Designing a minibinder against the Tol-Pal system-associated acyl-CoA thioesterase

The target is the Tol-Pal system-associated acyl-CoA thioesterase of Pseudomonadota. Its sequence, which may cover just one domain, is: MTFKYSLSVYFEDTDAGGIVYYGNYLKFMERARSEWFLQQSIGMKTLMNEHQLVFVVSRTELNYLRSAKLEDVLEVSVELTELKRVSAVFKQVVTRHGEVVCEGKTKVGCVNTQSLRPAAIPPDVFKQLNQLMA

The starting design is a minibinder of 83 residues: GEEEFVFPPEGATISLEVTFEDGKVAIRVVVEQKGLSPDDPLLQSIFKPAAKFAQAVVSVVLRRPAKITQRQEGNELFVTVRN

The two are predicted to dock like this:
Amino acid sequence: MTFKYSLSVYFEDTDAGGIVYYGNYLKFMERARSEWFLQQSIGMKTLMNEHQLVFVVSRTELNYLRSAKLEDVLEVSVELTELKRVSAVFKQVVTRHGEVVCEGKTKVGCVNTQSLRPAAIPPDVFKQLNQLMA
Amino acid sequence: GEEEFVFPPEGATISLEVTFEDGKVAIRVVVEQKGLSPDDPLLQSIFKPAAKFAQAVVSVVLRRPAKITQRQEGNELFVTVRN
Repeated sequence: MTFKYSLSVYFEDTDAGGIVYYGNYLKFMERARSEWFLQQSIGMKTLMNEHQLVFVVSRTELNYLRSAKLEDVLEVSVELTELKRVSAVFKQVVTRHGEVVCEGKTKVGCVNTQSLRPAAIPPDVFKQLNQLMA
Repeated sequence: GEEEFVFPPEGATISLEVTFEDGKVAIRVVVEQKGLSPDDPLLQSIFKPAAKFAQAVVSVVLRRPAKITQRQEGNELFVTVRN
């Protein structure tokens, strides 16, 4: 079962012609990943405050297939496809009424907020994530 | 401003890479599309939101204002953040 996050396109997301700025798909995909984590009870605030860890995007690749427009309703999928000691890879697809608008592949790294270096995902979080692998 | 309805070129790929090194965060954004001109005005429609996304990532990590510089070289944007 693939998790999906729904959103509406507002004026702030679009150019003067009502077309979603390409870079805003990064924002939509980031929001969807955050909601996916929260549904797993993996709180970013807890990781940051109690472990001095944060997940940050280290690499993303987006393919734009169609435009989205003002007041479109979009669905953003989240699927964990790779998990390593310090990183995870997600596949994400943005759809509008089932039609693909944008596809993404995003690598996040677990980083210590003080040293800014890669750090191991906490064992309990890693075990949780491993059970959710596609 | 000028109302120009420029649709995003279908098939365009955006790659973003973040590197963390000794007190610096470097972000490289690359736009790839068949026949892309380095002067294509659509690059700004990609770089502006991507730079804001990169800045948001960095502000979570650094937890304070930092000096941000950026430069564009053709189809690539380089953003550097130092504390």

The site on the target includes a stretch of strand from Val54 to Tyr64 and a helix carrying Tyr22, Leu26, Glu30 and Arg33. Around these lie Met48 and Asn49, also helical, and loop residues such as Ile19, Leu65, Thr113 and Leu116. The binder pairs its first strand with the target strand through backbone hydrogen bonds, while its opening loop and first helix cover the neighbouring surface.

None of these binders has been made or assayed, so all structures and outcomes are computed. Each candidate is built from, and compared with, the current lead, meaning the best design so far.

1. There is reason to expect that Leu16Glu/Ile46Phe weakens binding to the target. In the current lead, Leu16 on the binder's strand pairs its backbone with target Thr60 and rests against that residue, while Ile46 on the helix meets target Tyr22. The candidate cannot be placed reliably on the target. A charge at one hydrophobic position or extra bulk at the other could be responsible, and neither change is kept.

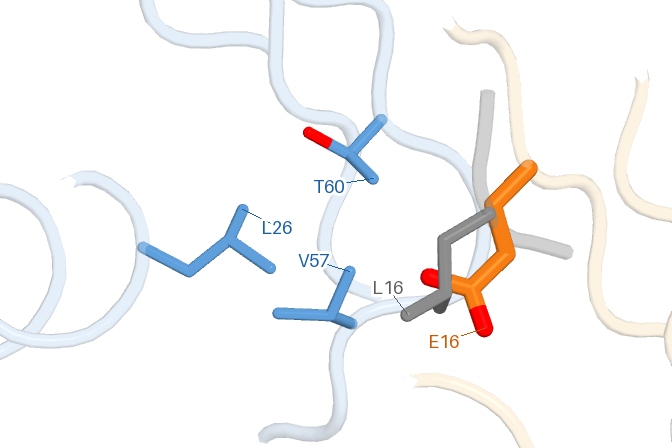
Leu16Glu, with the old side chain in gray, the new one in orange, and target Leu26, Val57 and Thr60 in blue. In every panel, a dashed line is a polar contact in that particular model; the discussion ignores those that don't recur across predictions.

2. The Phe5Tyr/Phe53Ile variant is predicted to be about as good a binder as the current lead. Binder loop position 5 loses its contact with target Gly17. On the binder's helix, Phe53 reaches target Leu26, Glu30 and Val57, whereas the smaller isoleucine retains only Leu26. The lost contacts appear dispensable in this combination, but a tie does not displace the current lead.

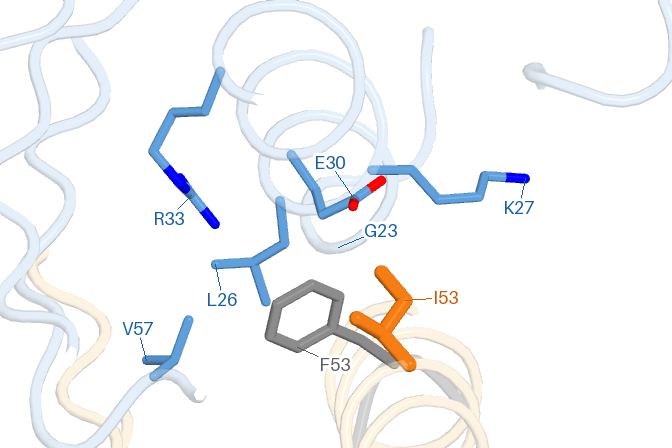
Phe53Ile beside target Gly23, Leu26, Lys27, Glu30, Arg33 and Val57.

3. With Pro9Phe, the binder is expected to hold the target about as firmly as before. Pro9, in the binder's opening loop, lies against target Tyr22 and forms a backbone hydrogen bond to it. The candidate's placement is uncertain, so whether phenylalanine preserves these interactions is unknown. Proline stays.

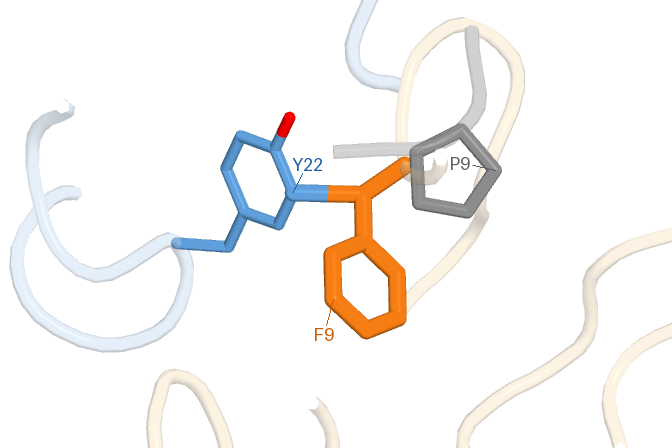
Pro9Phe next to target Tyr22.

4. Relative to the current lead, Val6Phe/Leu16Pro gives a poorer predicted binder. The binder's Val6 only grazes target Asp15, but Leu16 belongs to the strand pairing at target Thr60. Proline lacks an amide hydrogen and fits poorly within strands, making it the likelier culprit. That remains an inference, because the changes come together and yield no dependable structure of the complex. Both are dropped.

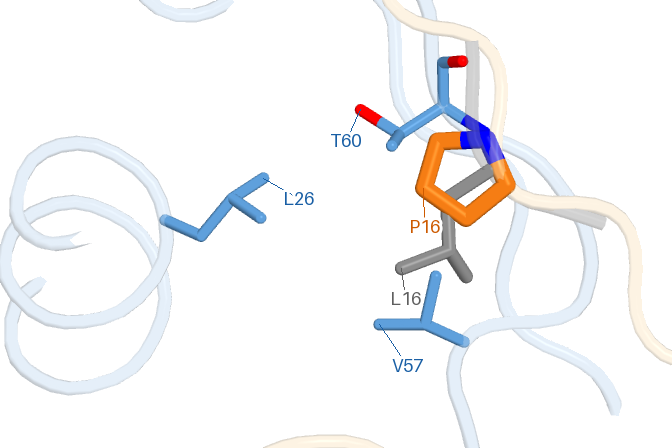
Leu16Pro with target Leu26, Val57 and Thr60.

5. The computed binding outcome for Phe5Ser/Ser45Val, compared with the current lead, is a loss. Before the changes, binder Phe5 touches target Gly17, and Ser45 on the binder's helix brushes target Tyr21, Tyr22 and Gly23. The new contacts are unresolved. Candidate 2 gives up the Gly17 contact without an overall penalty, so losing it would not readily explain this result. The pair is discarded.

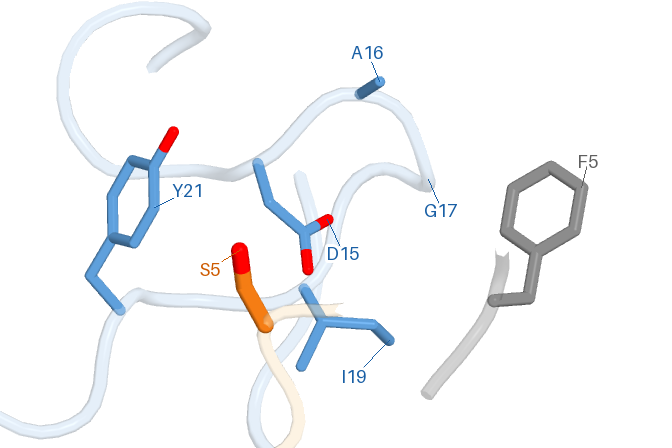
Phe5Ser, laid onto the earlier design's pose, with target Asp15, Ala16, Gly17, Ile19 and Tyr21.

6. Judged against the current lead, the Leu62Ala variant's predicted hold on the target is neither firmer nor looser. Leu62, at the end of the binder's helix, only just reaches target Leu116, and alanine makes no consistent contact. Such a marginal interaction probably contributes little here. The current lead stands.

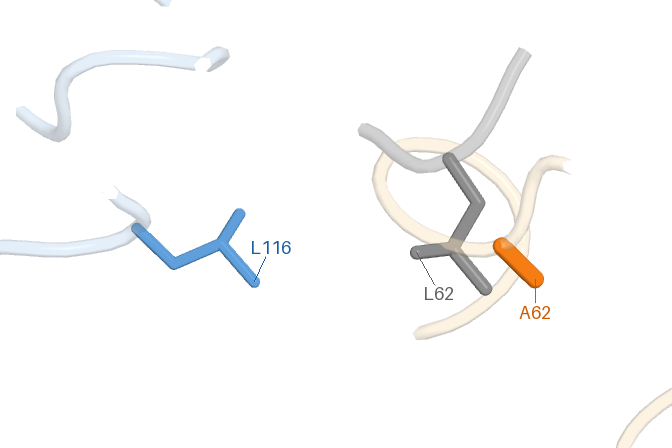
Leu62Ala near target Leu116.

7. There is reason to expect that Glu10Tyr makes binding neither stronger nor weaker. Glu10 in the binder's loop leans on target Leu65, a nonpolar residue that offers its charge no partner. An aromatic ring might seem a better match, but no trustworthy arrangement emerges to show what tyrosine does. Glutamate remains.

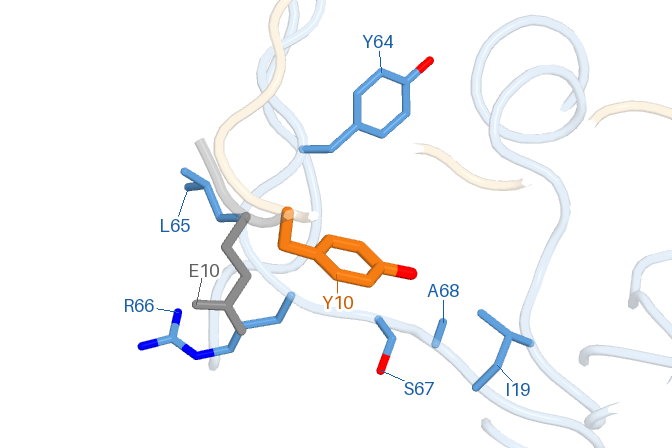
Glu10Tyr with target Ile19 and the segment from Tyr64 to Ala68.

8. The Leu62Trp variant is modelled as binding about as well as the current lead. The large ring at the binder's helix end settles against target Leu116. Elsewhere, binder Val60 gains a contact with target Met48, while binder Leu16 loses its packing against target Thr60. Neither shrinking nor enlarging residue 62 matters much, suggesting a tolerant position, and leucine is retained.

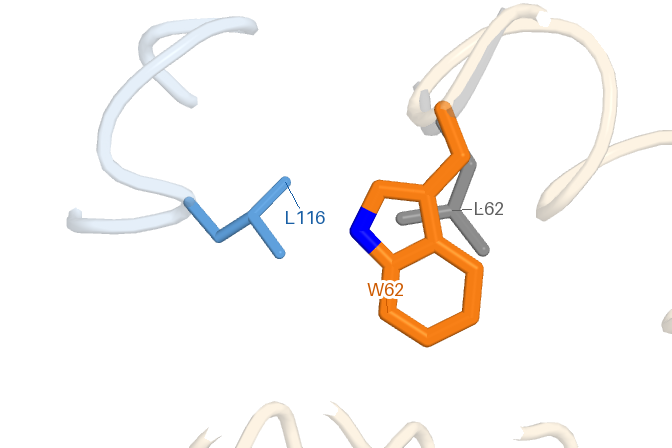
Leu62Trp near target Leu116.

9. With Glu17Pro/Val18Leu, the binder is predicted to hold the target less firmly. Both positions lie in the binder's pairing strand: Glu17 forms a salt bridge with target Arg59, and Val18 contacts target Val57 and Ser58, bonding to the latter's backbone. The candidate has no reliable bound structure. Proline removes the charge and may distort the strand, although leucine could share the blame. Neither is kept.

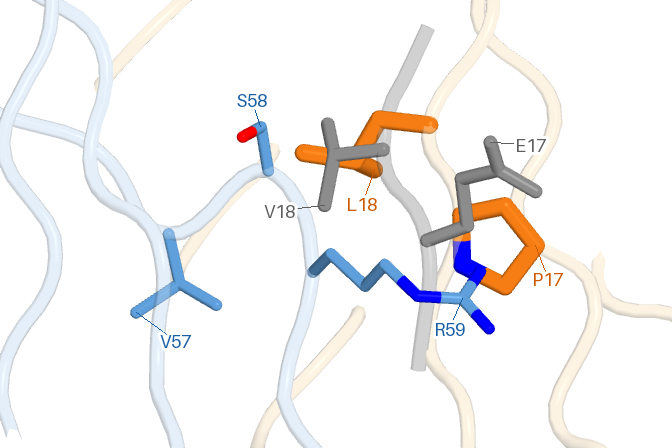
Glu17Pro/Val18Leu with target Val57, Ser58 and Arg59.

10. Relative to the current lead, Val61Leu/Arg63Lys gives an equivalent predicted binder. Val61 on the binder's helix touches target Leu116, and Arg63 in the following loop skims target Met48 and Thr113. The changes preserve hydrophobicity and positive charge respectively, which may explain the tie, though the new contacts cannot be assigned. The current lead is unchanged.

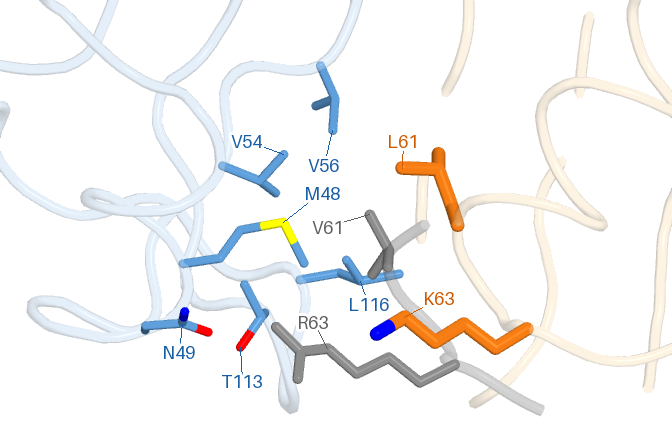
Val61Leu/Arg63Lys among target Met48, Asn49, Val54, Val56, Thr113 and Leu116.

11. The expected binding outcome for Pro49Ala/Phe53Tyr is a wash. On the binder's helix, Ala49 keeps proline's contact with target Gly23 but loses Tyr21. Binder Tyr53 stays against target Val57 and hydrogen bonds to its backbone, giving up Leu26 and Glu30, while binder Val60 picks up target Met48. Gains and losses may cancel, and the pair is not adopted.

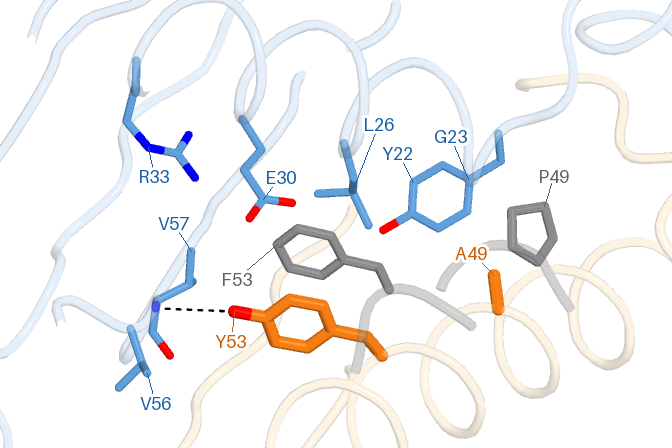
Pro49Ala/Phe53Tyr with target residues including Gly23, Leu26, Glu30 and Val57.

12. Judged against the current lead, the Val18Gln/Val60Ile variant's computed hold is about the same. Binder Val18 sits against target Val57 and Ser58, whereas Val60 on the helix makes only glancing contact with target Met48 and Val54. Glutamine could preserve the strand's backbone hydrogen bonds, but the modelled complex is too uncertain to confirm this. Both valines stay.

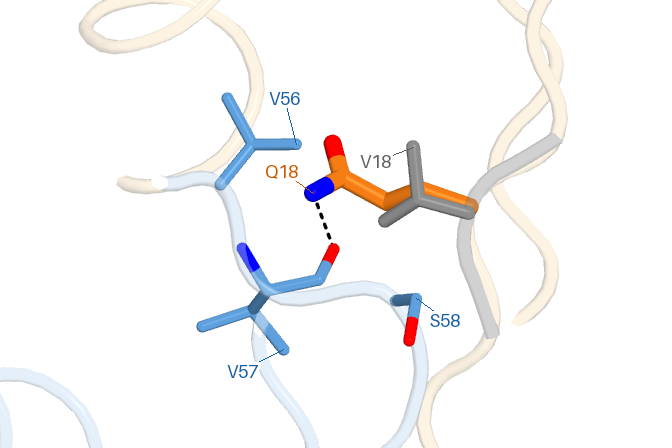
Val18Gln beside target Val56, Val57 and Ser58.

13. There is reason to expect that Ser45Glu/Val61Phe leaves binding essentially unchanged. On the binder's helix, Phe61 extends valine's contact with target Leu116 across a hydrophobic patch including Val54, Val56 and Val111. Binder Glu45 loses serine's light contact around target Tyr22. The added packing may be worth little or may be offset by glutamate. The starting design remains the current lead.

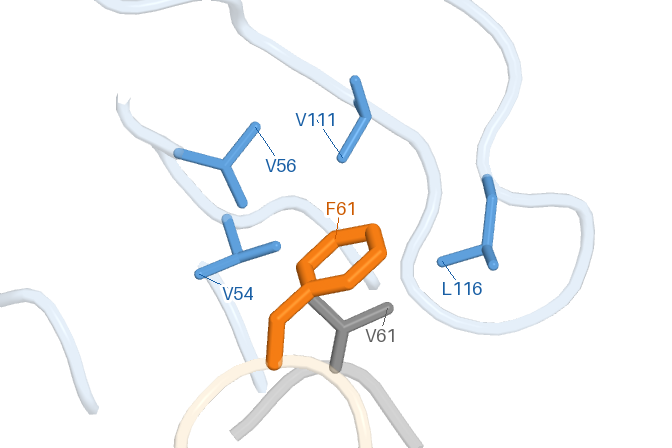
Val61Phe with target Val54, Val56, Val111 and Leu116.

14. The Phe7Arg variant is predicted to be a far better binder than the current lead. Phe7 in the binder's opening loop scarcely meets target Tyr22 and Ser67, whereas Arg7 makes a backbone hydrogen bond to Tyr22. New packing appears nearby, with binder Pro9, Thr13 and Ile14 meeting target Tyr64, Asn63 and Leu62 respectively. No salt bridge appears, so the benefit may come from the loop and strand seating more closely. This candidate becomes the current lead.

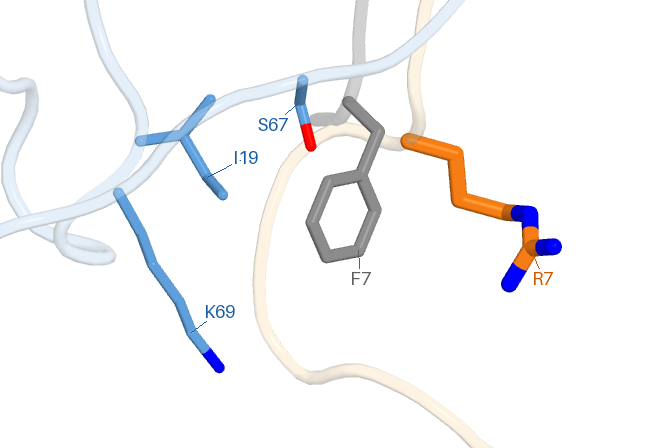
Phe7Arg with target Ile19, Ser67 and Lys69.

15. With Ile14Val/Phe53Tyr, the binder is expected to hold the target more firmly. On the binder's strand, Val14 keeps the backbone bond to target Leu62 and the contact with Tyr64, but sheds packing against Leu26 and Leu62. Binder Tyr53 retains the ring's contacts with target Leu26 and Glu30 and adds hydrogen bonds to Glu30 and Arg33. Its hydroxyl plausibly suits these charged neighbours. However, the same tyrosine bonds elsewhere in candidate 11 without a net gain, so context or Val14 may matter too. Both changes join Arg7 in the current lead.

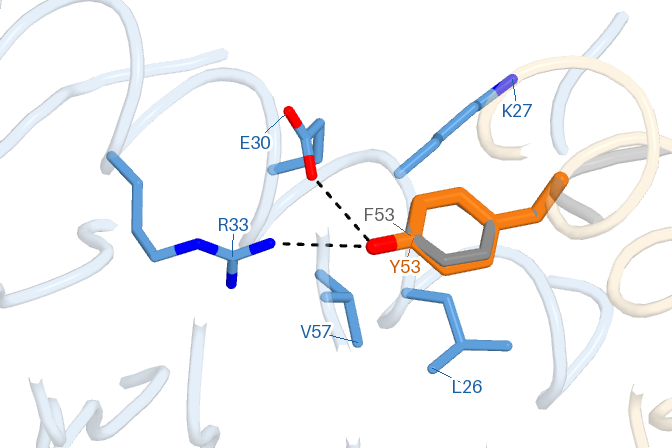
Phe53Tyr with target Leu26, Lys27, Glu30, Arg33 and Val57.

16. Relative to the current lead, Glu3Pro/Val60Arg gives a better predicted binder. Binder loop position 3 has no lasting target contact before or after. On the helix, Arg60 preserves valine's packing against target Val54 and adds a salt bridge to Glu30, as suits a long hydrocarbon stem with a charged tip. Binder Leu62 and Arg63 also gain contacts with target Leu116 and Thr113 respectively. The salt bridge is a plausible explanation, but an indirect effect of proline cannot be excluded. Both changes are carried forward.

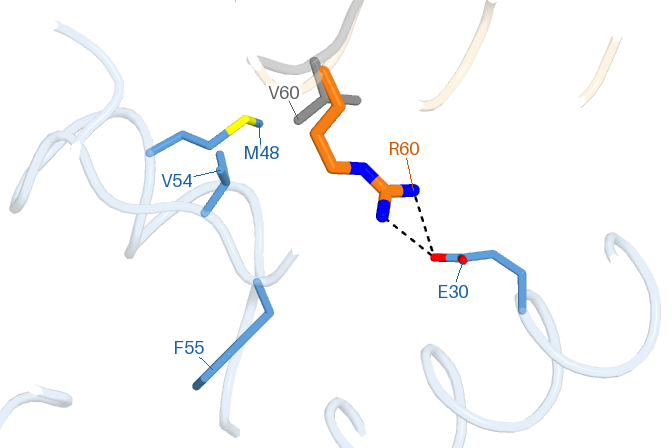
Val60Arg with target Glu30, Met48, Val54 and Phe55.

17. The computed binding outcome for Val6Ser, set against the current lead, is a wash. Valine and serine at this binder loop position both rest against target Ile19, so the contact apparently does not require a branched hydrophobic side chain. Valine is retained.

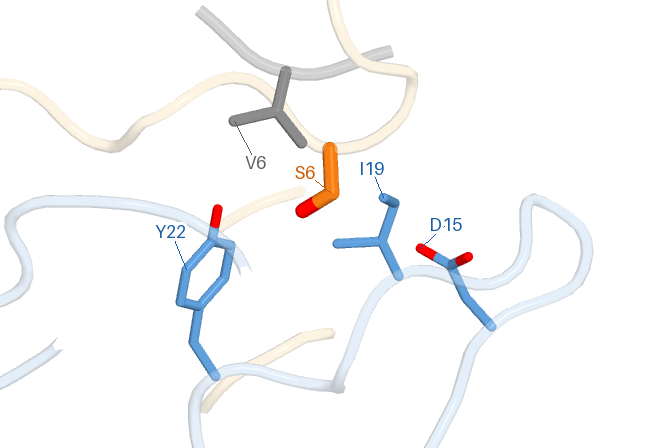
Val6Ser near target Asp15, Ile19 and Tyr22.

18. Judged against the current lead, the Arg63Leu variant's predicted hold is looser. Binder Arg63 now lies against target Met48 and Thr113 and hydrogen bonds to Asn49. Leucine keeps only Met48, and neighbouring binder Leu62 loses target Leu116. A long side chain with a polar tip probably helps secure this loop, consistent with the tolerance of lysine in candidate 10. Arginine stays.

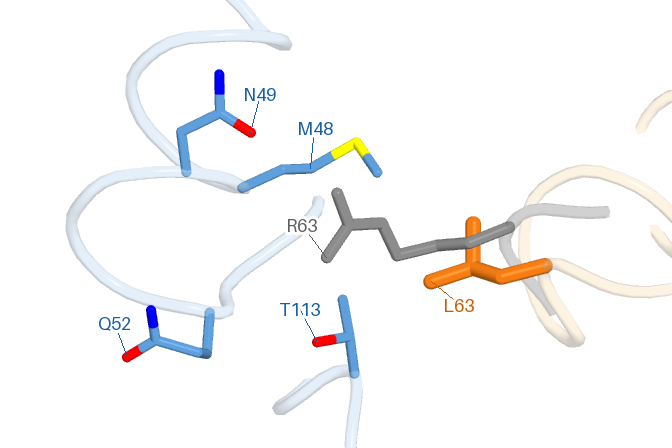
Arg63Leu with target Met48, Asn49, Gln52 and Thr113.

The best design overall is candidate 16, which carries Glu3Pro/Phe7Arg/Ile14Val/Phe53Tyr/Val60Arg and is predicted to bind far better than the start, through a confidently modelled interface. Its sequence is: GEPEFVRPPEGATVSLEVTFEDGKVAIRVVVEQKGLSPDDPLLQSIFKPAAKYAQAVVSRVLRRPAKITQRQEGNELFVTVRN

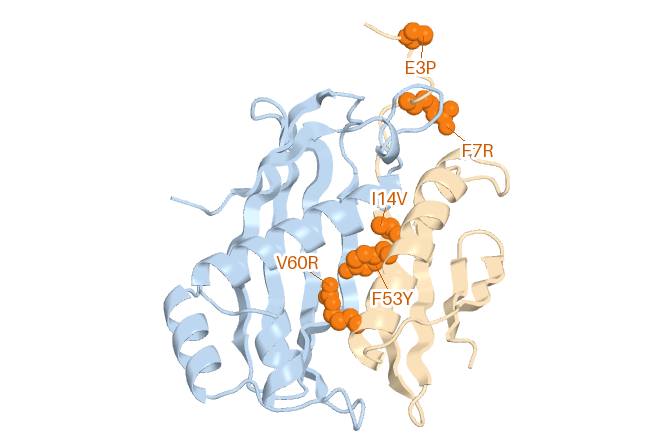
The whole final complex, with the target in pale blue, the binder in pale orange, and side chains that differ from the start as orange spheres.

For this target, the predictions favor a binder whose residues 12, 14, 16 and 18 pair their backbones with target Tyr64, Leu62, Thr60 and Ser58. Along that strand, hydrophobic Val14, Leu16, Val18 and Phe20 supply packing, and acidic Glu17 faces target Arg59. Around target Tyr22, the binder presents nonpolar Pro9, Leu42, Ile46 and Pro49, together with a small, hydrogen-bonding Ser45. Arginine at binder position 7 gives the only gain traced to a single change, yet makes no steady contact in the final complex, so its role may be indirect.

On the binder's helix, the favored combination is Tyr53 and Arg60, each joining nonpolar packing to a polar interaction with target Glu30, although neither is tested alone. Just beyond, position 63 does best with a long, basic side chain, with arginine reaching target Asn49. The predictions argue against leucine there and, less directly because the changes are paired, against proline within the pairing strand and the combinations Leu16Glu/Ile46Phe and Phe5Ser/Ser45Val. Adding aromatic bulk at binder positions 9, 10, 61 or 62 brings no predicted gain in the candidates tried.